The target was a sterol-binding domain protein from Zymomonas mobilis, with the sequence: MDFTQDQFIAKVIKSDAYVAGSKIKFDFGEEGTILLDGISRKVERDDGEADSVISLSWGDFKALANGQLNPMTAFMTGRVKVKGAMTPAMQLKQIFQNIR

The starting design was a 67-residue minibinder of three helices: MSEEVKRIFKENLRELREVIQSPDFDGIVVAIYLLSFLAALKAMSESDREEYIEEFEEVLDELAERQ

Co-folded model of the target and the binder:
């Protein structure tokens, strides 16, 4: 499955997929950043402050989505990093449960 | 905190199995689940991580087989 960052952002907006009261940033490095602002309920491409930061390349994010990258291996080798508050990051997936 | 993280992890893992097996498989949702699991693992002590890693890896094998 191949998809763009705009398609990812559109899915978040359409699904209202925010962690209420928290800001979570996806830092794709040179491919840019995407900020899920659970306070204002907006998605922004700004490199702003966030409570939790998930860092990986955009290519690795797509590989996870396609089942082509083992997340444990990526985590142990530093390809995926999670910084800041862990509780908001752990709750991210529950928002997408409202998507069918 | 530790017990709450463990509870969230187990619940999320059960849900991920359902998402993987769904005819409406959505890779973006799966990627988000996987990143949420990594956050939970980072929040755990090393000994707690060892307890849950095996179960997580079984689900990852199921995901890989779907491809």

The site was largely hydrophobic, lined by target residues including Phe8, Phe26, Ile54, Phe61, Leu64, Phe75, Met90 and Phe96. The binder's second helix lay along it, flanked by the first and third. All structures and binding outcomes described here came from computation rather than experiment. Each design was compared with the best one so far, termed the reference. Mutated residues belong to the binder, and the partners they touched belong to the target.

The first design combined p.Gly27Arg and p.Ala40Leu in helix 2, where Gly27 grazed Ala65 and Ala40 rested on Met90. The predicted call was better binding. Arg27 reached Met1 and hydrogen-bonded to the Ala65 backbone, while Leu40 stayed on Met90. Either larger side chain could have helped, and both entered the reference.

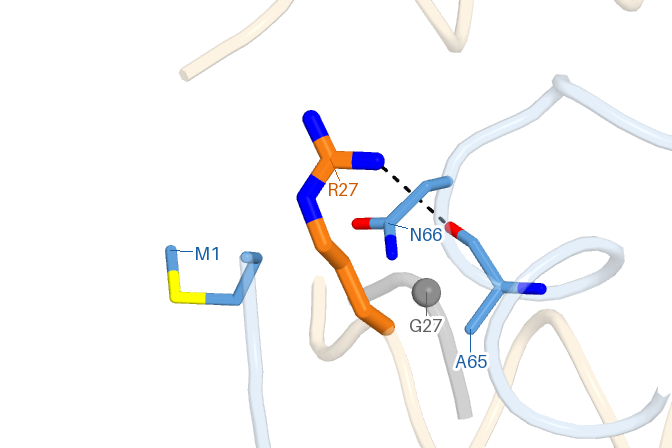
The p.Gly27Arg site, with the old residue in gray, the new in orange, and target Met1, Ala65 and Asn66 in blue. The close-ups each come from a single predicted structure, whose polar contacts are dashed; a bond that most other predictions lack is treated as absent in the text.

Mutation p.Leu34Asn replaced a helix 2 leucine lying against Leu64 and Pro71. Predicted affinity diminished versus the reference. Asn34 kept both neighbours and added a hydrogen bond to the Leu64 backbone, which probably did not repay the cost of burying a polar amide.

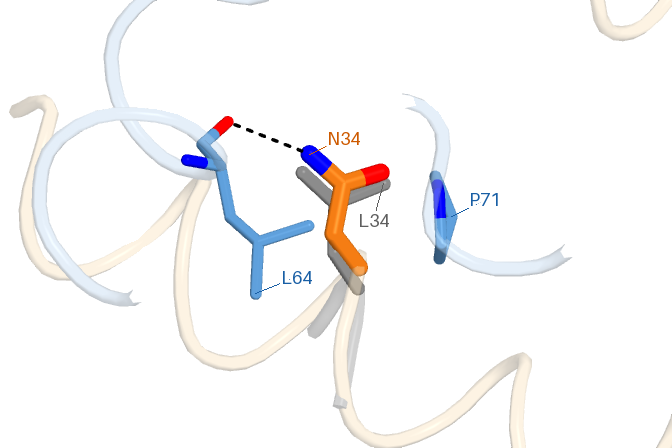
Mutation p.Leu34Asn beside target Leu64 and Pro71.

In p.Ser36Tyr, a helix 2 serine touching Leu92 became aromatic. With this mutation, recognition of the target was expected to improve. The pose shifted, and Tyr36 met Val19, Phe26, Ile54 and Met90 while hydrogen-bonding to the Ala17 backbone. Tyrosine apparently filled a hydrophobic recess beyond the reach of serine, and it was carried forward.

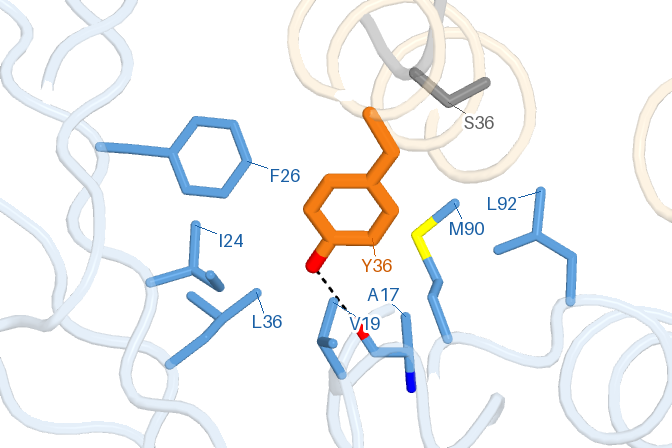
Mutation p.Ser36Tyr among target Ala17, Val19, Phe26 and Met90.

The p.Phe37Met design altered the adjacent residue, whose ring lay on Leu92. Set against the reference, its modelled binding was about the same. Met37 made no lasting target contact, suggesting that the ring had contributed little. The reference kept phenylalanine.

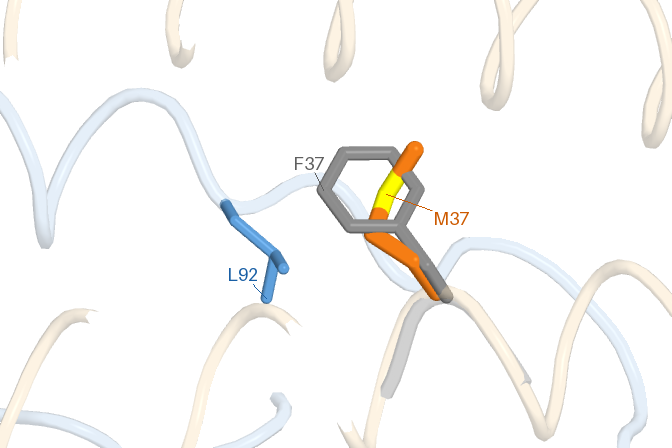
Mutation p.Phe37Met near target Leu92.

Next, p.Ser22Asp changed a loop residue with no stable partner, and p.Leu40Ile changed the leucine on Met90. The computed call was no real difference, and neither was kept. Asp22 remained unengaged, while Ile40 touched Met86 instead, so one hydrophobic contact may have replaced another.

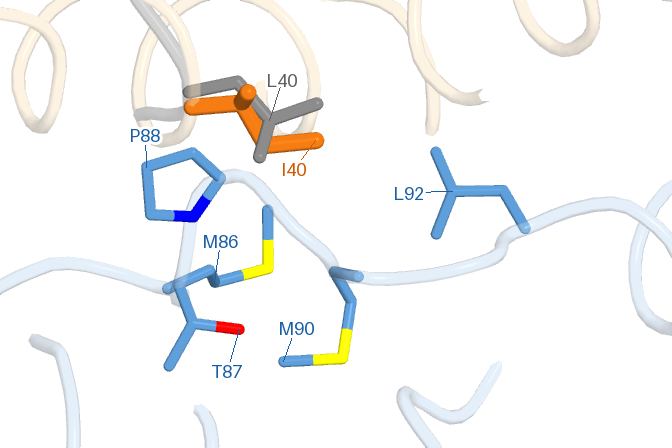
Mutation p.Leu40Ile with target Met86 and Met90.

Mutation p.Ile32Asp fell in helix 2, where isoleucine contacted Phe8 and Phe61. Predicted affinity dropped far below that of the reference. The complex could not be modelled with confidence, so no new contacts could be assigned. A carboxylate among aromatic rings would probably lose its hydration without compensation.

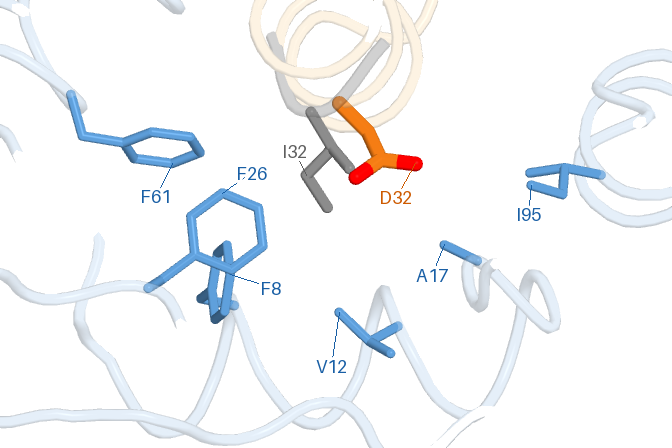
Mutation p.Ile32Asp laid onto the earlier design's pose, near target Phe8, Phe26 and Phe61.

In helix 3, p.Leu63Trp enlarged a residue that had no consistent contact in the reference. Recognition was predicted to deteriorate with this change. Trp63 reached Ala65 and no contacts were lost, so the contacts did not explain the decline.

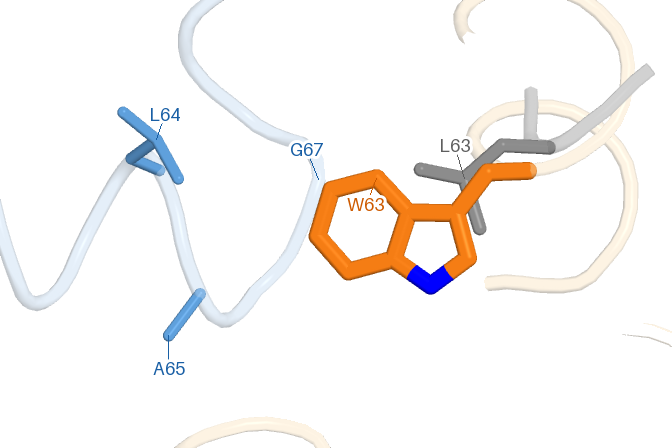
Mutation p.Leu63Trp beside target Leu64, Ala65 and Gly67.

Another design paired p.Leu40Ala, at the Met90 contact, with p.Phe56Trp, where helix 3 touched Met72. Its computed binding was far inferior to that of the reference. Ala40 only brushed the target, Trp56 met Pro71 and Met72, and binder Tyr36 lost target Ile54. Poorer filling at position 40, excess bulk at 56, or both may have been responsible.

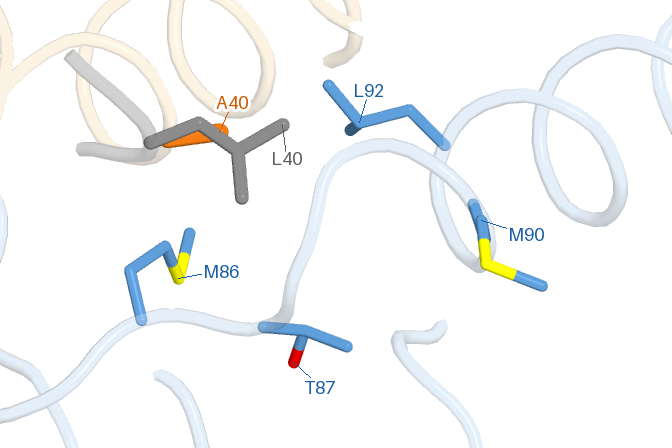
Mutation p.Leu40Ala with target Met86, Thr87, Met90 and Leu92.

Mutations p.Asn12Leu and p.Ile28Leu came together. Asn12, in helix 1, hydrogen-bonded to the Leu92 backbone, and Ile28, in helix 2, touched Phe3, Phe8, Lys11 and Phe61. The predicted call was worse binding. Leu12 lay on Leu92 and Phe96 without the hydrogen bond, and Leu28 lost Phe8. Either loss might have mattered.

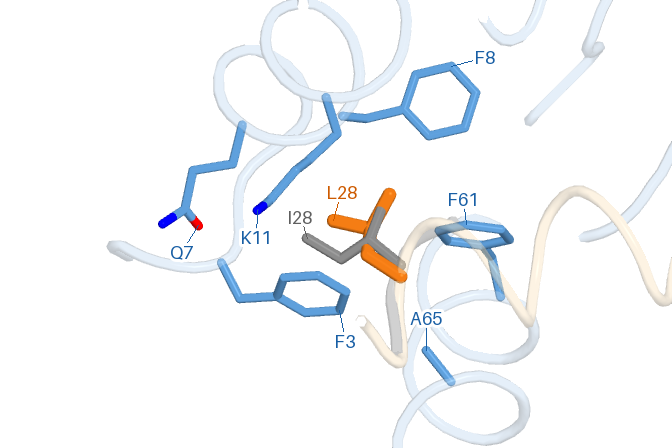
Mutation p.Ile28Leu among target Phe3, Phe8, Lys11 and Phe61.

Mutation p.Tyr36Ala removed the ring that met Val19, Phe26, Ile54 and Met90, while p.Leu63Trp again replaced the unengaged leucine. Modelled affinity diminished relative to the reference. Ala36 touched only Met86, and Trp63 reached Ala65 and Gly67. Emptying the recess was a plausible cause, but the tryptophan had already been unfavourable alone.

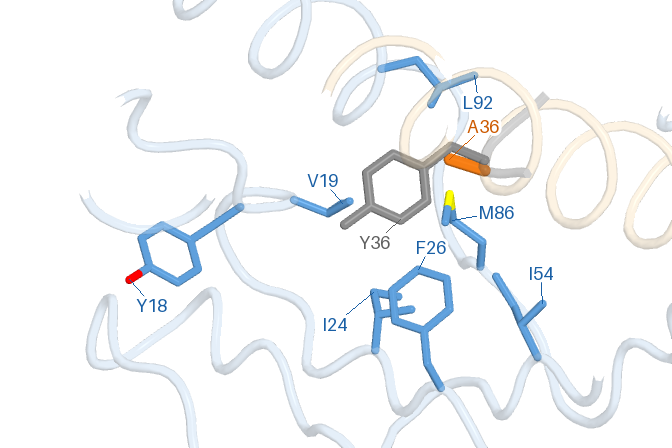
Mutation p.Tyr36Ala with target Val19, Phe26, Ile54 and Met86.

The following design joined p.Ile8Lys and p.Tyr33Val. Ile8, in helix 1, contacted Pro88 and Met90, and Tyr33, in helix 2, contacted Leu92, Ile95 and Phe96. With both made, recognition was expected to improve. Lys8 touched only Ala89 and Val33 only Phe96, but binder Val5, Val19 and Asp26 gained target Pro88, Arg100 and Ile99, respectively. The pair may have let the helices settle more closely, and both joined the reference.

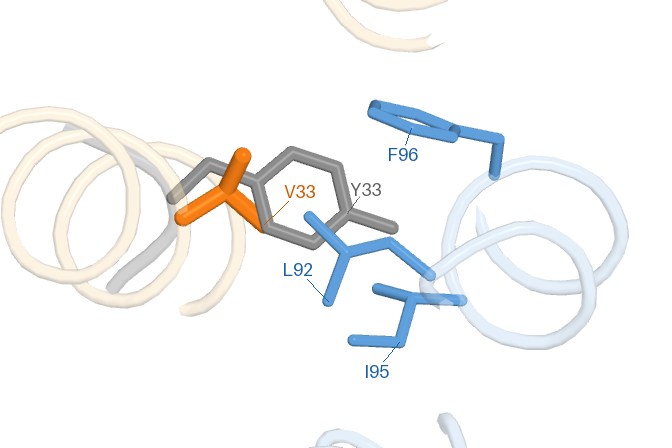
Mutation p.Tyr33Val beside target Leu92, Ile95 and Phe96.

Mutation p.Tyr36Ala was then made alone, removing a tyrosine that now also touched Ile24. Against the new reference, its predicted binding was inferior. Ala36 reached only Leu92, and the hydrogen bond to Ala17 disappeared. This isolated change supported the inference that the tyrosine anchored helix 2.

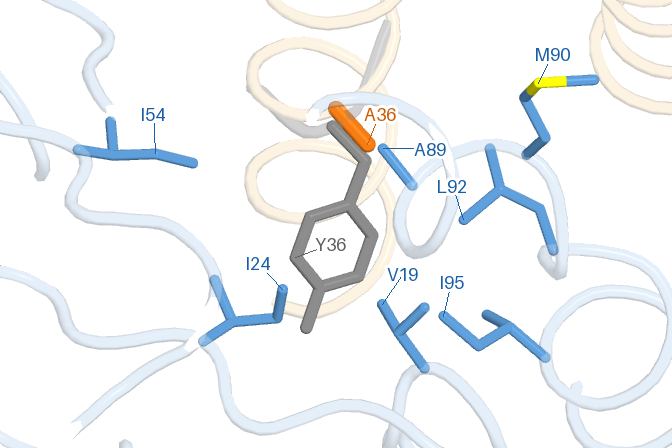
Mutation p.Tyr36Ala with target Val19, Ile24, Ile54 and Leu92.

In helix 1, p.Asn12Ser shortened a residue now hydrogen-bonded to the Met90 backbone, and p.Glu18Ile replaced one salt-bridged to Arg100. The computed call was essentially no difference, and the reference stood. Ser12 touched Phe96 and Ile18 lay against Arg100. Both polar interactions were gone, suggesting that neither was essential.

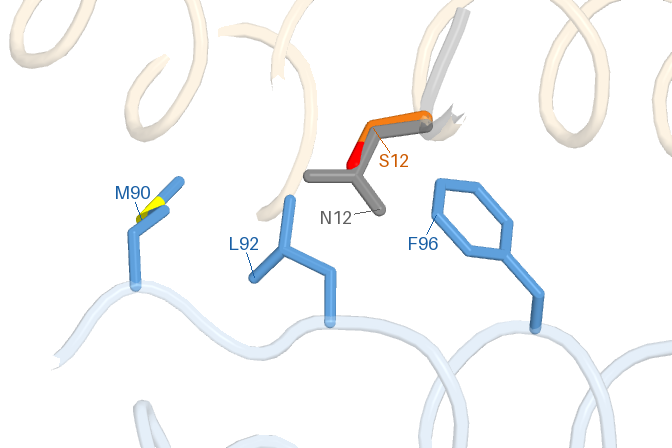
Mutation p.Asn12Ser near target Met90, Leu92 and Phe96.

Mutation p.Asp26Asn neutralised a loop residue that touched Ile99 and formed a salt bridge with Lys11, while p.Val29Leu enlarged a helix 2 residue against Lys11, Ser15 and Ile99. Predicted affinity fell below that of the reference. Asn26 lost both the salt bridge and Ile99, whereas Leu29 kept the same partners. Lost charge pairing or crowding by leucine could have accounted for this.

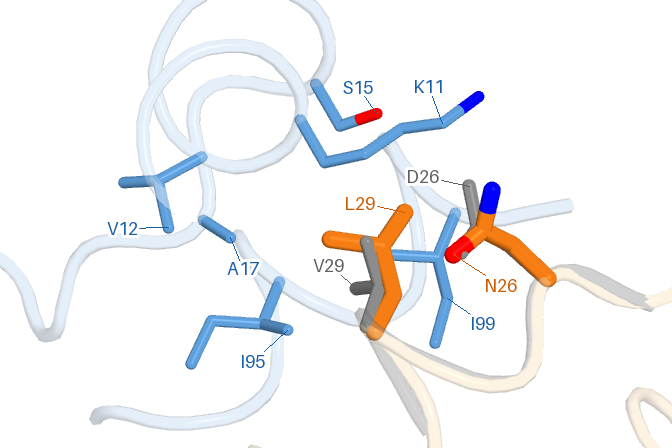
Mutations p.Asp26Asn and p.Val29Leu with target Lys11, Ser15 and Ile99.

Mutations p.Glu15Ser and p.Leu60Phe affected helices 1 and 3. Glu15 touched Phe96 and paired with Arg100, while Leu60 rested on Pro71 and Met72. Recognition was expected to continue largely unaltered, and neither was adopted. Ser15 lost the salt bridge, and Phe60 spread across Gly67, Leu69, Asn70 and Pro71. The effects may have been small or may have cancelled.

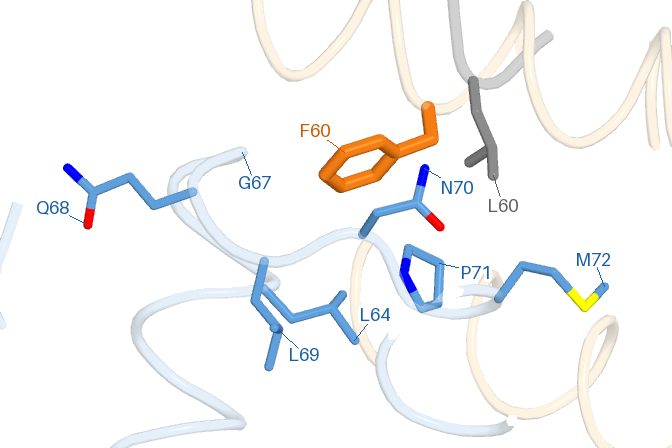
Mutation p.Leu60Phe along target Gly67 to Met72.

A further design combined p.Lys8Val, at the Ala89 contact, with p.Leu38Trp, where helix 2 met Pro71, Met72, Phe75 and Val80. Its modelled binding was practically indistinguishable from that of the reference, which was retained. Val8 kept Ala89, while Trp38 kept only Phe75. Gains elsewhere, including binder Phe56 on target Phe75, perhaps compensated.

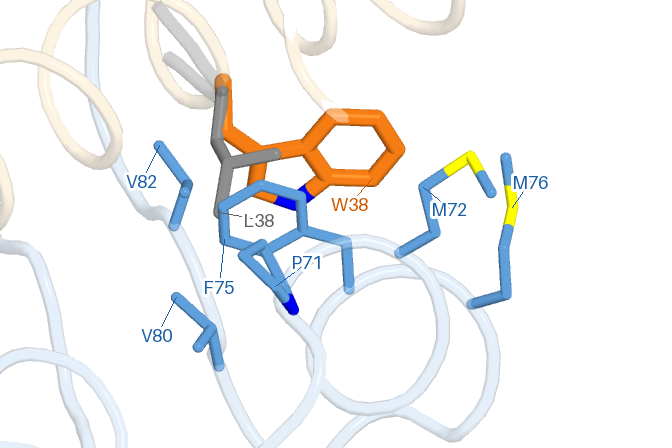
Mutation p.Leu38Trp among target Pro71, Met72, Phe75 and Val80.

Mutation p.Asn12Phe replaced the asparagine bonded to the Met90 backbone, and p.Ala39Arg replaced a helix 2 alanine on Met86. The predicted call was far worse binding. Phe12 touched Ala89, Leu92, Lys93 and Phe96, and Arg39 hydrogen-bonded to Thr87 and the Ala85 backbone. Other contacts were lost, including binder Leu38 on target Met72, so the added bulk or charge may have disturbed the wider fit.

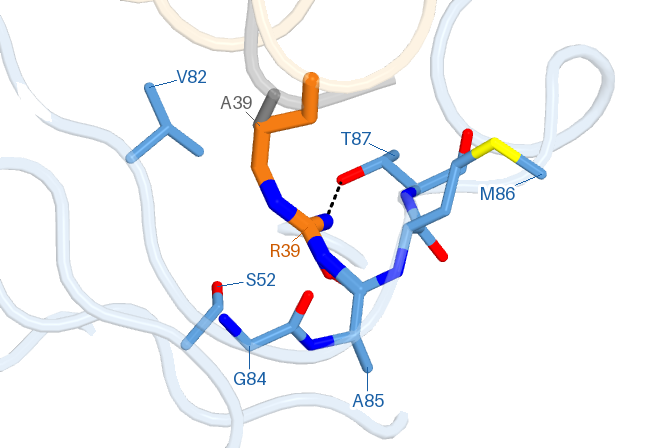
Mutation p.Ala39Arg beside target Val82, Ala85, Met86 and Thr87.

The best design overall carried p.Ile8Lys, p.Gly27Arg, p.Tyr33Val, p.Ser36Tyr and p.Ala40Leu. It had a confidently modelled interface and was predicted to bind far better than the start. Its sequence was: MSEEVKRKFKENLRELREVIQSPDFDRIVVAIVLLYFLALLKAMSESDREEYIEEFEEVLDELAERQ

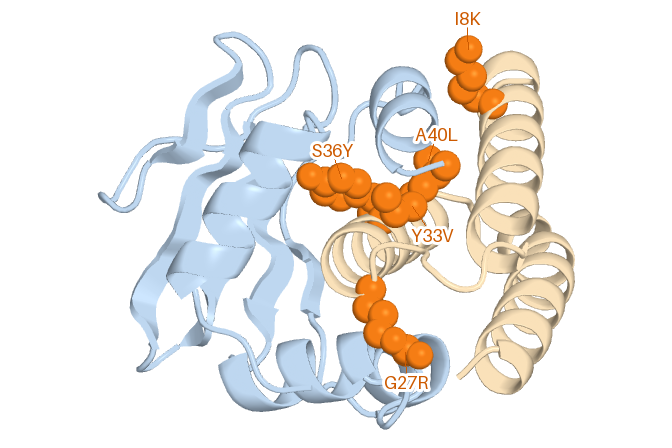
The final complex, with the target pale blue, the binder pale orange, and side chains differing from the start as orange spheres.

Taken together, the predictions favoured a hydrophobic face on binder helix 2. The clearest preferences were for tyrosine at position 36, combining aromatic packing with a hydrogen bond to the target backbone, and for nonpolar side chains at 32 and 34. Binder Leu35 also packed extensively but was never varied. Paired mutations suggested, less firmly, leucine or isoleucine at 40, isoleucine at 28, a small residue at 39, and aspartate at 26 facing target Lys11 alongside valine at 29. Binder Arg27, Lys8 and Val33 were likewise favoured only as members of pairs.

On the flanking helices, the predictions tolerated loss of either salt bridge to target Arg100, and additional contacts alone did not ensure improvement. They argued against a charge at binder position 32, a polar amide at 34, a small side chain at 36 and tryptophan at 63, and strongly against combining Ala40 with Trp56 or Phe12 with Arg39 in the binder.